Designing a nanobody against Immunity protein 22

The target is Immunity protein 22 from Pedobacter miscanthi, or possibly one domain of it. The site combines a lysine-bearing helix end, the loop that follows it, the C-terminal tail and a neighbouring patch of strands and loop.

Target sequence: MKFENKLGKTMYISPTERMKVIHLWMGNTALDEKTYYEYFEQEEKISHFGRNIGLDEEYDEDMIGILPIFEKPVTVQEVLQKKVPIDISSISAAIKAAGQAGINTVNAVFYITDSSITVKEPHQADYNGLSYIGAFKSAL

Starting nanobody (VHH): QVQLQESGGGLVQPGGSLRLSCAASGSISSLWGIGWYRQPPGKQREWVATIFGADTTNYADSVKGRFAISRDNAKNTVYLQMNDLKPEDTAVYYCNALKGARESWGQGTQVTVSS

Backbone model:
Amino acid sequence: MKFENKLGKTMYISPTERMKVIHLWMGNTALDEKTYYEYFEQEEKISHFGRNIGLDEEYDEDMIGILPIFEKPVTVQEVLQKKVPIDISSISAAIKAAGQAGINTVNAVFYITDSSITVKEPHQADYNGLSYIGAFKSAL
Amino acid sequence: QVQLQESGGGLVQPGGSLRLSCAASGSISSLWGIGWYRQPPGKQREWVATIFGADTTNYADSVKGRFAISRDNAKNTVYLQMNDLKPEDTAVYYCNALKGARESWGQGTQVTVSS
């Protein structure tokens, strides 16, 4: 279903179509869990996450995945295979992108499966202690 | 918070087969991924397989070609078909579900492969 704003264009993209792209953040955070999860809180406002990626409205909470902080770092390949809905054809590209950011093991990962999102440039060096790895084909 | 219950474990001879089931208390079509893990006697829990929303499947090397993960959204159930079972497959098998910031675990089902 589509709506157009007279001052600009607003297009509705179906949840199925939005879920075909995954935006991925990975790294090693020193935050405690409470502080780590506060980054994503929206409560009638734009979260710190939303501000960092340039949103002017709340992100869709049905599209985000926020893995618990791991007690021990795991390899990028391991977490992508086990717990991230990234298409298998994109895993090598995601590993390469993480390696270019100096990331070979991680204790934290979050992602959003929403093709309507464009992460604001220039990309920040730090998103809640993590690096933006890129957008990839999802396994959803 | 989805609740998970495993079933289908038991005693089987080497070379045999079992199918495990993981029944979810809610719709699995909204889950990001559902996986199987196992804990062998005296060892740490290890990953076995994961199925994601587009039916993409990933397997641990030790089970590739022998195990198959699948799902039935109408029954809110995920299956692990285990073929050519070996004594080293003996473990408690747990299912695990991912949705948003939440990870849910079942209580486990025992699989014993012994002659």
């Amino acid at each position: 279903m589509k709506f157009e704003n007279k001052l600009g264009k607003t297009m509705y993209i179906s949840p199925t179509e939005r879920m075909k792209v995954i935006h991925l953040w990975m790294g090693n955070t020193a935050l405690d869990e409470k502080t780590y999860y506060e980054y994503f809180e929206q409560e009638e406002k734009i979260s710190h996450f939303g501000r960092n990626i340039g949103l002017d409205e709340e992100y869709d909470e049905d599209m985000i995945g926020i893995l618990p902080i791991f007690e021990k770092p795991v390899t990028v390949q391991e977490v992508l295979q086990k717990k991230v809905p990234i298409d298998i054809s994109s895993i090598s590209a995601a590993i390469k992108a993480a390696g270019q950011a100096g990331i070979n093991t991680v204790n934290a990962v979050f992602y959003i499966t929403d093709s309507s999102i464009t992460v604001k440039e220039p990309h920040q060096a730090d998103y809640n202690g993590l690096s933006y790895i890129g957008a990839f084909k999802s396994a959803l | 918070q989805v609740q998970l219950q495993e079933s289908g474990g038991g005693l089987v001879q080497p070379g045999g087969s079992l199918r495990l089931s993981c029944a979810a208390s809610g719709s699995i079509s909204s889950l990001w991924g559902i996986g199987w893990y196992r804990q062998p006697p005296g060892k740490q829990r290890e990953w076995v397989a994961t199925i994601f929303g587009a039916d993409t499947t990933n397997y641990a090397d030790s089970v590739k070609g022998r195990f198959a993960i699948s799902r039935d959204n109408a029954k809110n159930t995920v299956y692990l078909q285990m073929n050519d079972l070996k004594p080293e497959d003996t473990a408690v098998y747990y299912c695990n579900a991912l949705k948003g910031a939440r990870e849910s675990w079942g209580q486990g089902t025992q699989v014993t492969v012994s002659s």

Residues are numbered sequentially along each chain, not by an antibody scheme. All structures, and the effect of every substitution, are computed rather than measured.

In the starting model, binder W32 in CDR1 rests against target M19, D62, M63, T113 and L140, while binder F52 in CDR2 covers target K83, V84, P85 and A139. Binder Y37, L98 and E103 gather around target K83. Each mutant is built on, and compared with, the working design, meaning the best one so far.

1. Bearing the T56->N substitution, the binder is predicted to bind the target more strongly. Threonine at this CDR2 position only leans on target A139. Asparagine keeps that contact, meets target I88, and hydrogen bonds to target D87 and the I88 backbone. Its amide probably reaches polar partners that the shorter threonine cannot. N56 joins the working design.

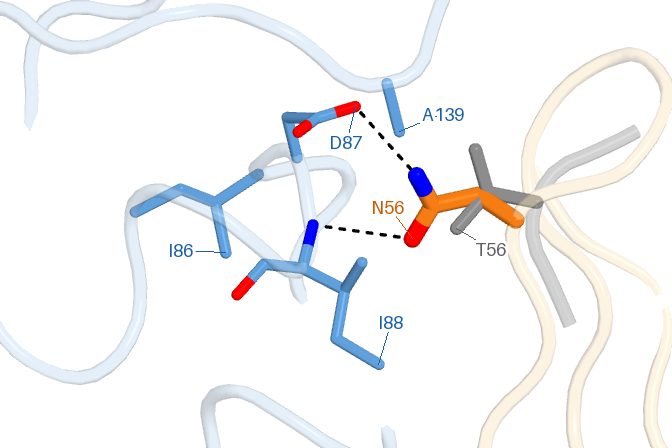
T56->N beside target I86, D87, I88 and A139, with the old side chain gray, the new one orange and target residues blue. Here and below, any dashes link polar atoms that lie close in one sampled model; the text goes by what most predictions agree on, which may be fewer bonds.

2. With N56->D, the binder is expected to bind less readily. Aspartate has nearly the same shape and keeps the bond to the target I88 backbone, but it puts a negative charge beside target D87, where the amide made a hydrogen bond. That repulsion seems to outweigh new backbone bonds from binder G53 and A54 to target A139. N56 stays.

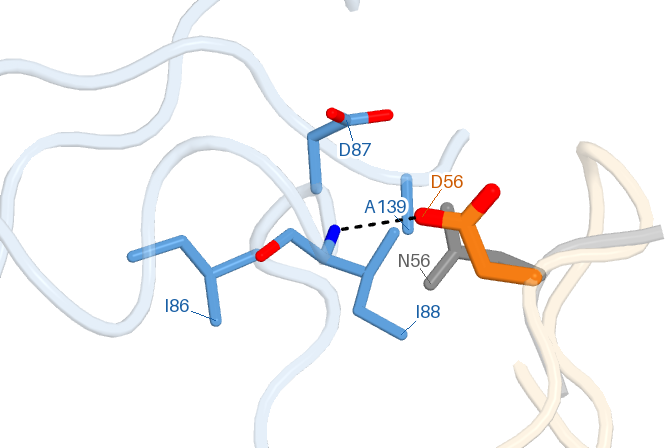
N56->D with target I86, D87, I88 and A139.

3. For the A54->N variant, predicted binding improves. In the working design this CDR2 alanine has no consistent partner, whereas asparagine hydrogen bonds to target D87 and lies against target A139. The backbones of binder G53 and N54 both bond to that of A139. Binder N56 gives up D87 and A139, so the gain may come from a better-seated loop overall. N54 is carried forward.

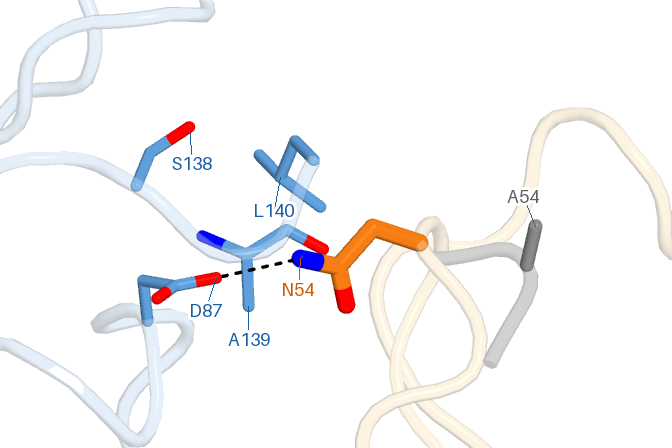
A54->N with target D87, S138, A139 and L140.

4. Bearing G100->R in CDR3, the binder is predicted to bind less strongly. Glycine only grazes target I64, G65 and Y111. Arginine forms a salt bridge with target D62, but binder W32 loses contact with target M19. A large side chain here may disturb the neighbouring packing by more than the charge pair repays. G100 stays.

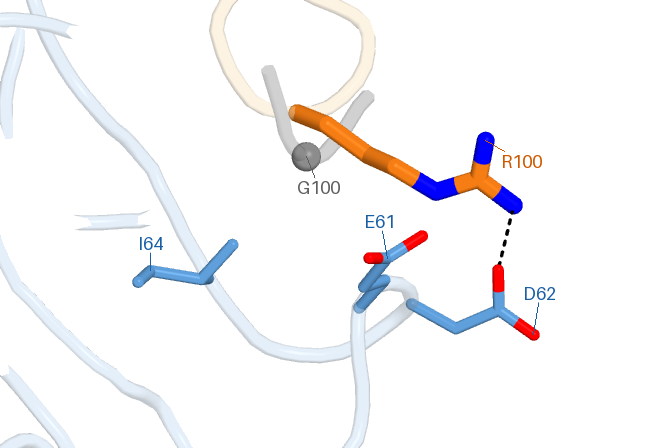
G100->R with target E61, D62 and I64.

5. With G53->Y + T57->L, both in CDR2, the binder is expected to bind less readily. Tyrosine reaches target L140, but the glycine's backbone bond to target A139 disappears. Binder W32 also loses target I64, and binder F52 loses target K83. Binder position 57 just brushes target I88 with either residue. The ring may be too bulky, though the two substitutions cannot be judged separately. Neither is kept.

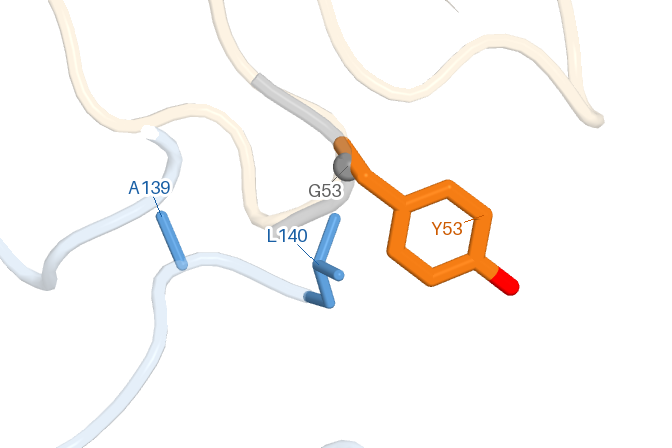
G53->Y with target A139 and L140.

6. For the F52->L variant, predicted binding deteriorates sharply. The CDR2 phenylalanine spans target K83, V84, P85 and A139. With leucine the model cannot place the binder reliably, so there are no new contacts to interpret. A smaller, branched side chain probably cannot replace the broad face of the ring. F52 stays.

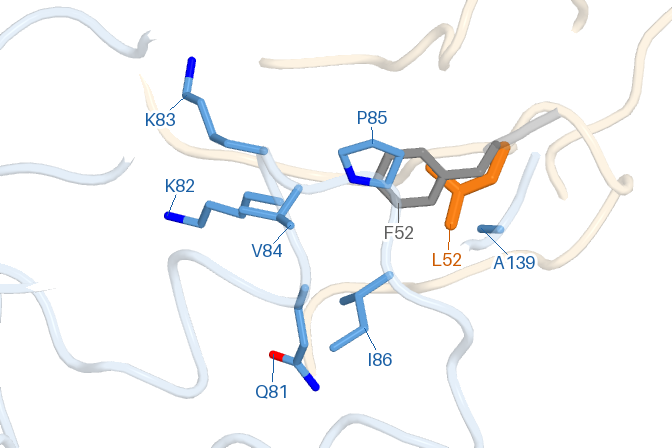
F52->L with target Q81 through I86 and A139.

7. Bearing N54->V, the binder is predicted to bind less strongly. Valine cannot make the amide's hydrogen bond to target D87 and finds no lasting contact of its own. The backbone bonds to target A139 vanish, as does the bond from binder T50 to the target K82 backbone. This suggests that N54 helps position the surrounding CDR2, and the working design keeps it.

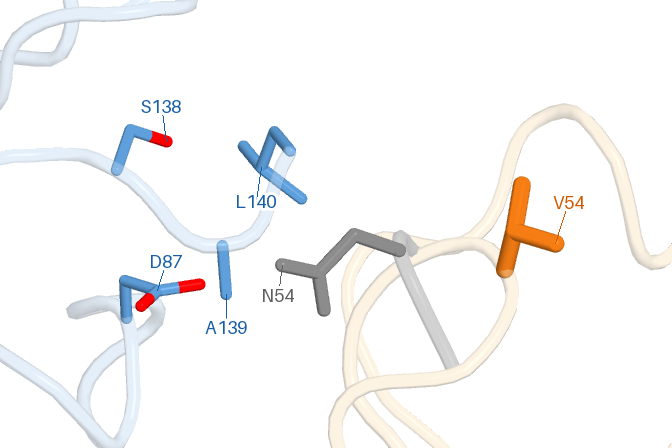
N54->V with target D87, S138, A139 and L140.

8. With N54->G, the binder is expected to bind far less readily. The position again loses target D87 and A139, and binder G53 loses its backbone bond. Binder N56 picks up both target residues but no longer packs against target I88. Added loop flexibility could explain why glycine fares worse than valine. N54 remains.

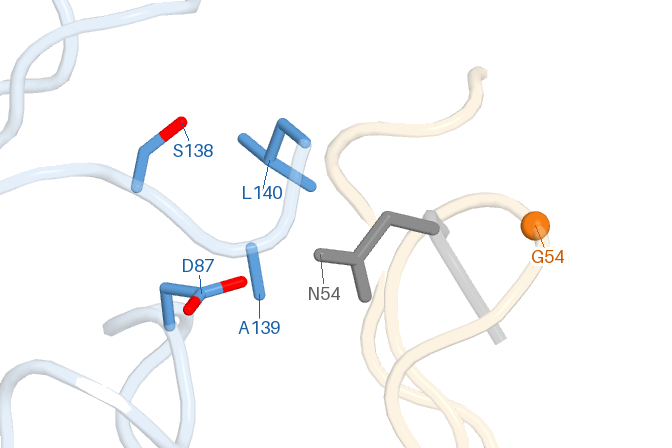
N54->G with target D87, S138, A139 and L140.

9. For the W32->Y variant, modelled binding deteriorates. In the working design, this CDR1 tryptophan sits among target M19, M63, I64, Y111 and L140. Tyrosine trades M19 and I64 for target P85 and adds hydrogen bonds to target T113 and the backbone of D62 and M63. Binder N56 also slips off target I88. This largely hydrophobic patch appears to value the larger ring above extra hydrogen bonds, which must compete with water. W32 stays.

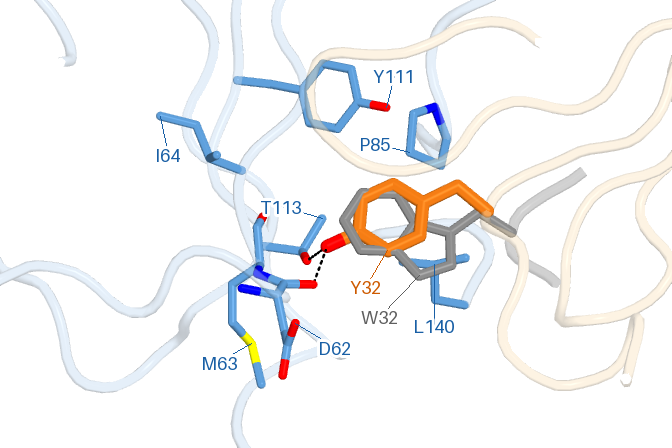
W32->Y with target D62, M63, I64, P85, Y111, T113 and L140.

10. Bearing N58->Q in CDR2, the binder is predicted to bind less strongly. Both amides lie against target Q81 and hydrogen bond to it, but glutamine loses the bond to its backbone, and binder F52 loses target K83. The extra methylene probably carries the amide past its best position. N58 is retained.

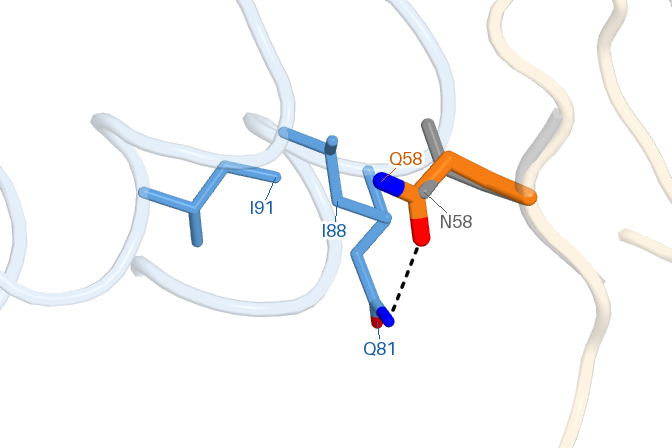
N58->Q with target Q81, I88 and I91.

11. With F52->M, the binder is expected to bind far less readily. Methionine still touches target P85 and A139, but no longer K83 or V84. Together with the leucine result, this suggests that hydrophobicity alone is insufficient and that a flat, rigid ring matters here. The working design keeps F52.

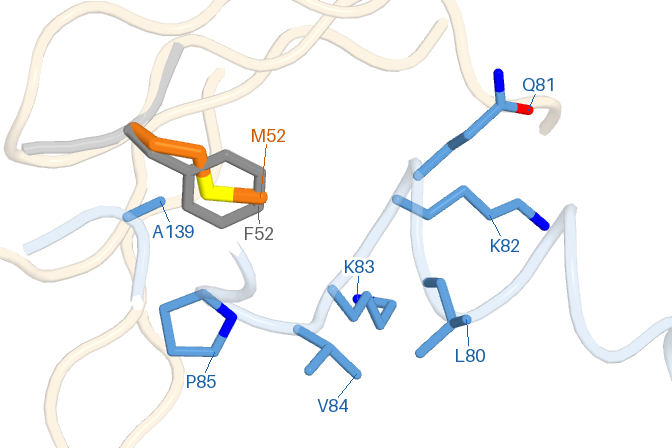
F52->M with target L80 through P85 and A139.

12. For the L98->F variant, predicted binding improves. Either side chain at this CDR3 position rests on target K83, and binder F52 loses its own contact with that lysine, so the contacts alone do not explain the gain. An aromatic face may cover the lysine's aliphatic stem better or attract its positive charge. F98 is carried forward.

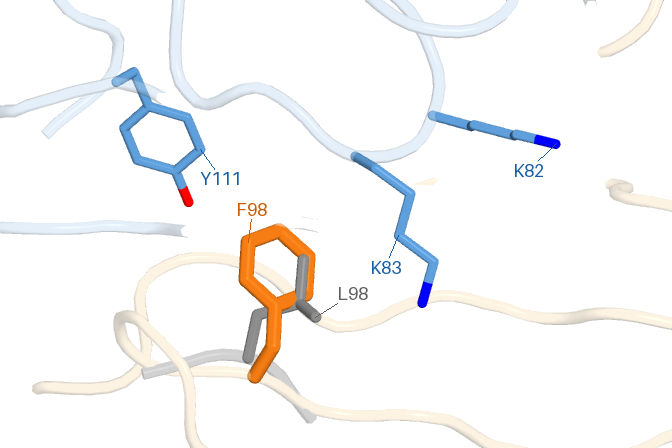
L98->F with target K82, K83 and Y111.

13. Bearing G53->A + A101->S, the binder is predicted to bind more strongly. In CDR2, alanine exchanges the glycine's backbone bond to target A139 for contact with target L140. In CDR3, where alanine only skimmed target I64 and G65, serine hydrogen bonds to the target I66 backbone. Binder W32 loses target D62 and I64, apparently an affordable cost. Either substitution or both could be responsible, and both enter the working design.

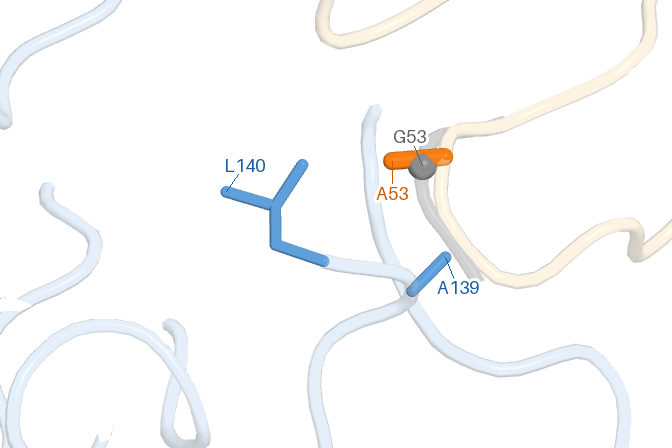
G53->A with target A139 and L140.

14. With A53->M, the binder is expected to bind about as before. Methionine touches target L140 just as alanine does and gains no other partner. The position seems to have room for a longer, flexible side chain without rewarding it. A53 stays.

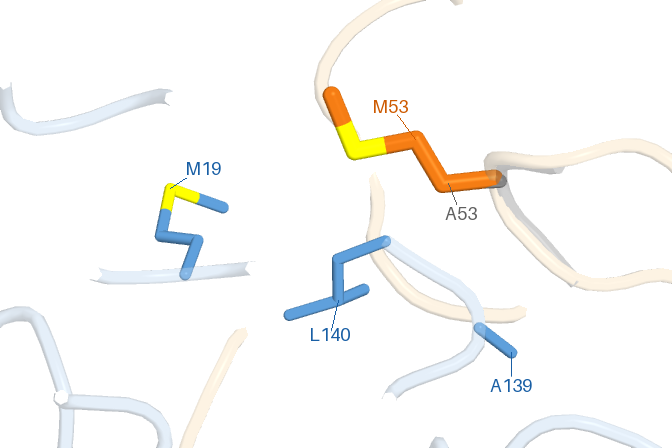
A53->M with target M19, A139 and L140.

15. For the G100->L variant, computed binding deteriorates sharply. Leucine presses against target D62 and M63, replacing the glycine's faint contacts with target I64, G65 and Y111, which does not itself explain such a loss. Since arginine also hurts, CDR3 may need either very little bulk here or a backbone shape that glycine adopts easily. G100 stays.

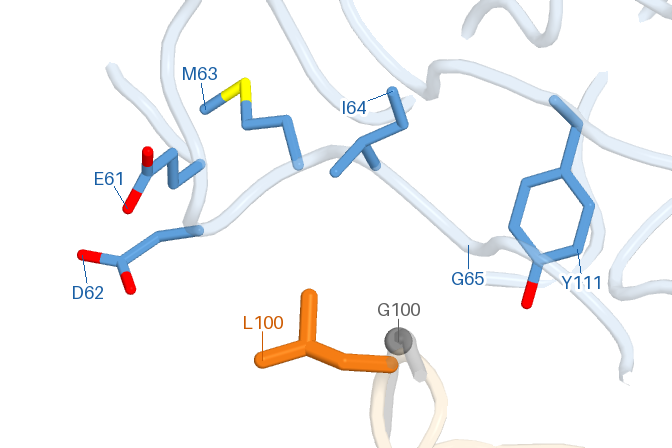
G100->L with target E61 through G65 and Y111.

The best design overall is mutant 13, which carries G53->A + A54->N + T56->N + L98->F + A101->S. It is predicted to bind far better than the starting nanobody, and its interface is modelled with confidence.

Final sequence: QVQLQESGGGLVQPGGSLRLSCAASGSISSLWGIGWYRQPPGKQREWVATIFANDNTNYADSVKGRFAISRDNAKNTVYLQMNDLKPEDTAVYYCNAFKGSRESWGQGTQVTVSS

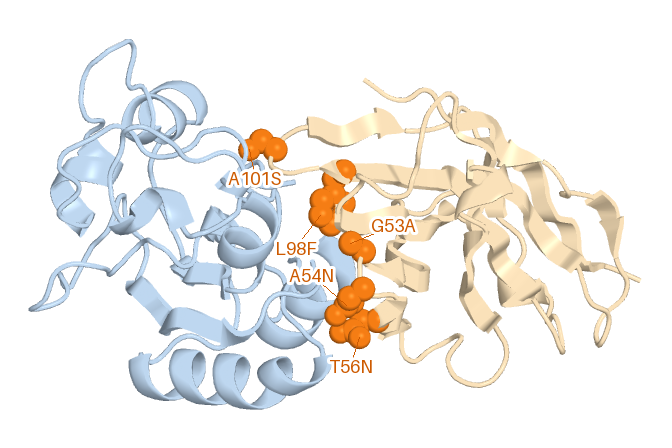
The final complex, with the target pale blue, the binder pale orange and the side chains that differ from the start as orange spheres.

For this target, the predictions favor aromatic side chains at three binder positions: tryptophan at 32 against target M19, M63, Y111 and L140, phenylalanine at 52 across target Q81, V84, P85 and A139, and phenylalanine at 98 on target K83. Binder Y37 and E103 also engage that lysine, though neither is varied here.

Around those rings, they favor short, neutral polar side chains: binder N54 for target D87 and A139, N56 for the target I88 backbone, and N58 for the target Q81 backbone. Binder A53 and S101 are favored as a pair, meeting target L140 and the I66 backbone.

On the binder, the predictions argue against non-aromatic replacements at 52, a smaller ring at 32, losing the amide at 54, a negative charge at 56, a longer amide at 58 and bulky replacements for G100, even when the change adds a hydrogen bond or salt bridge.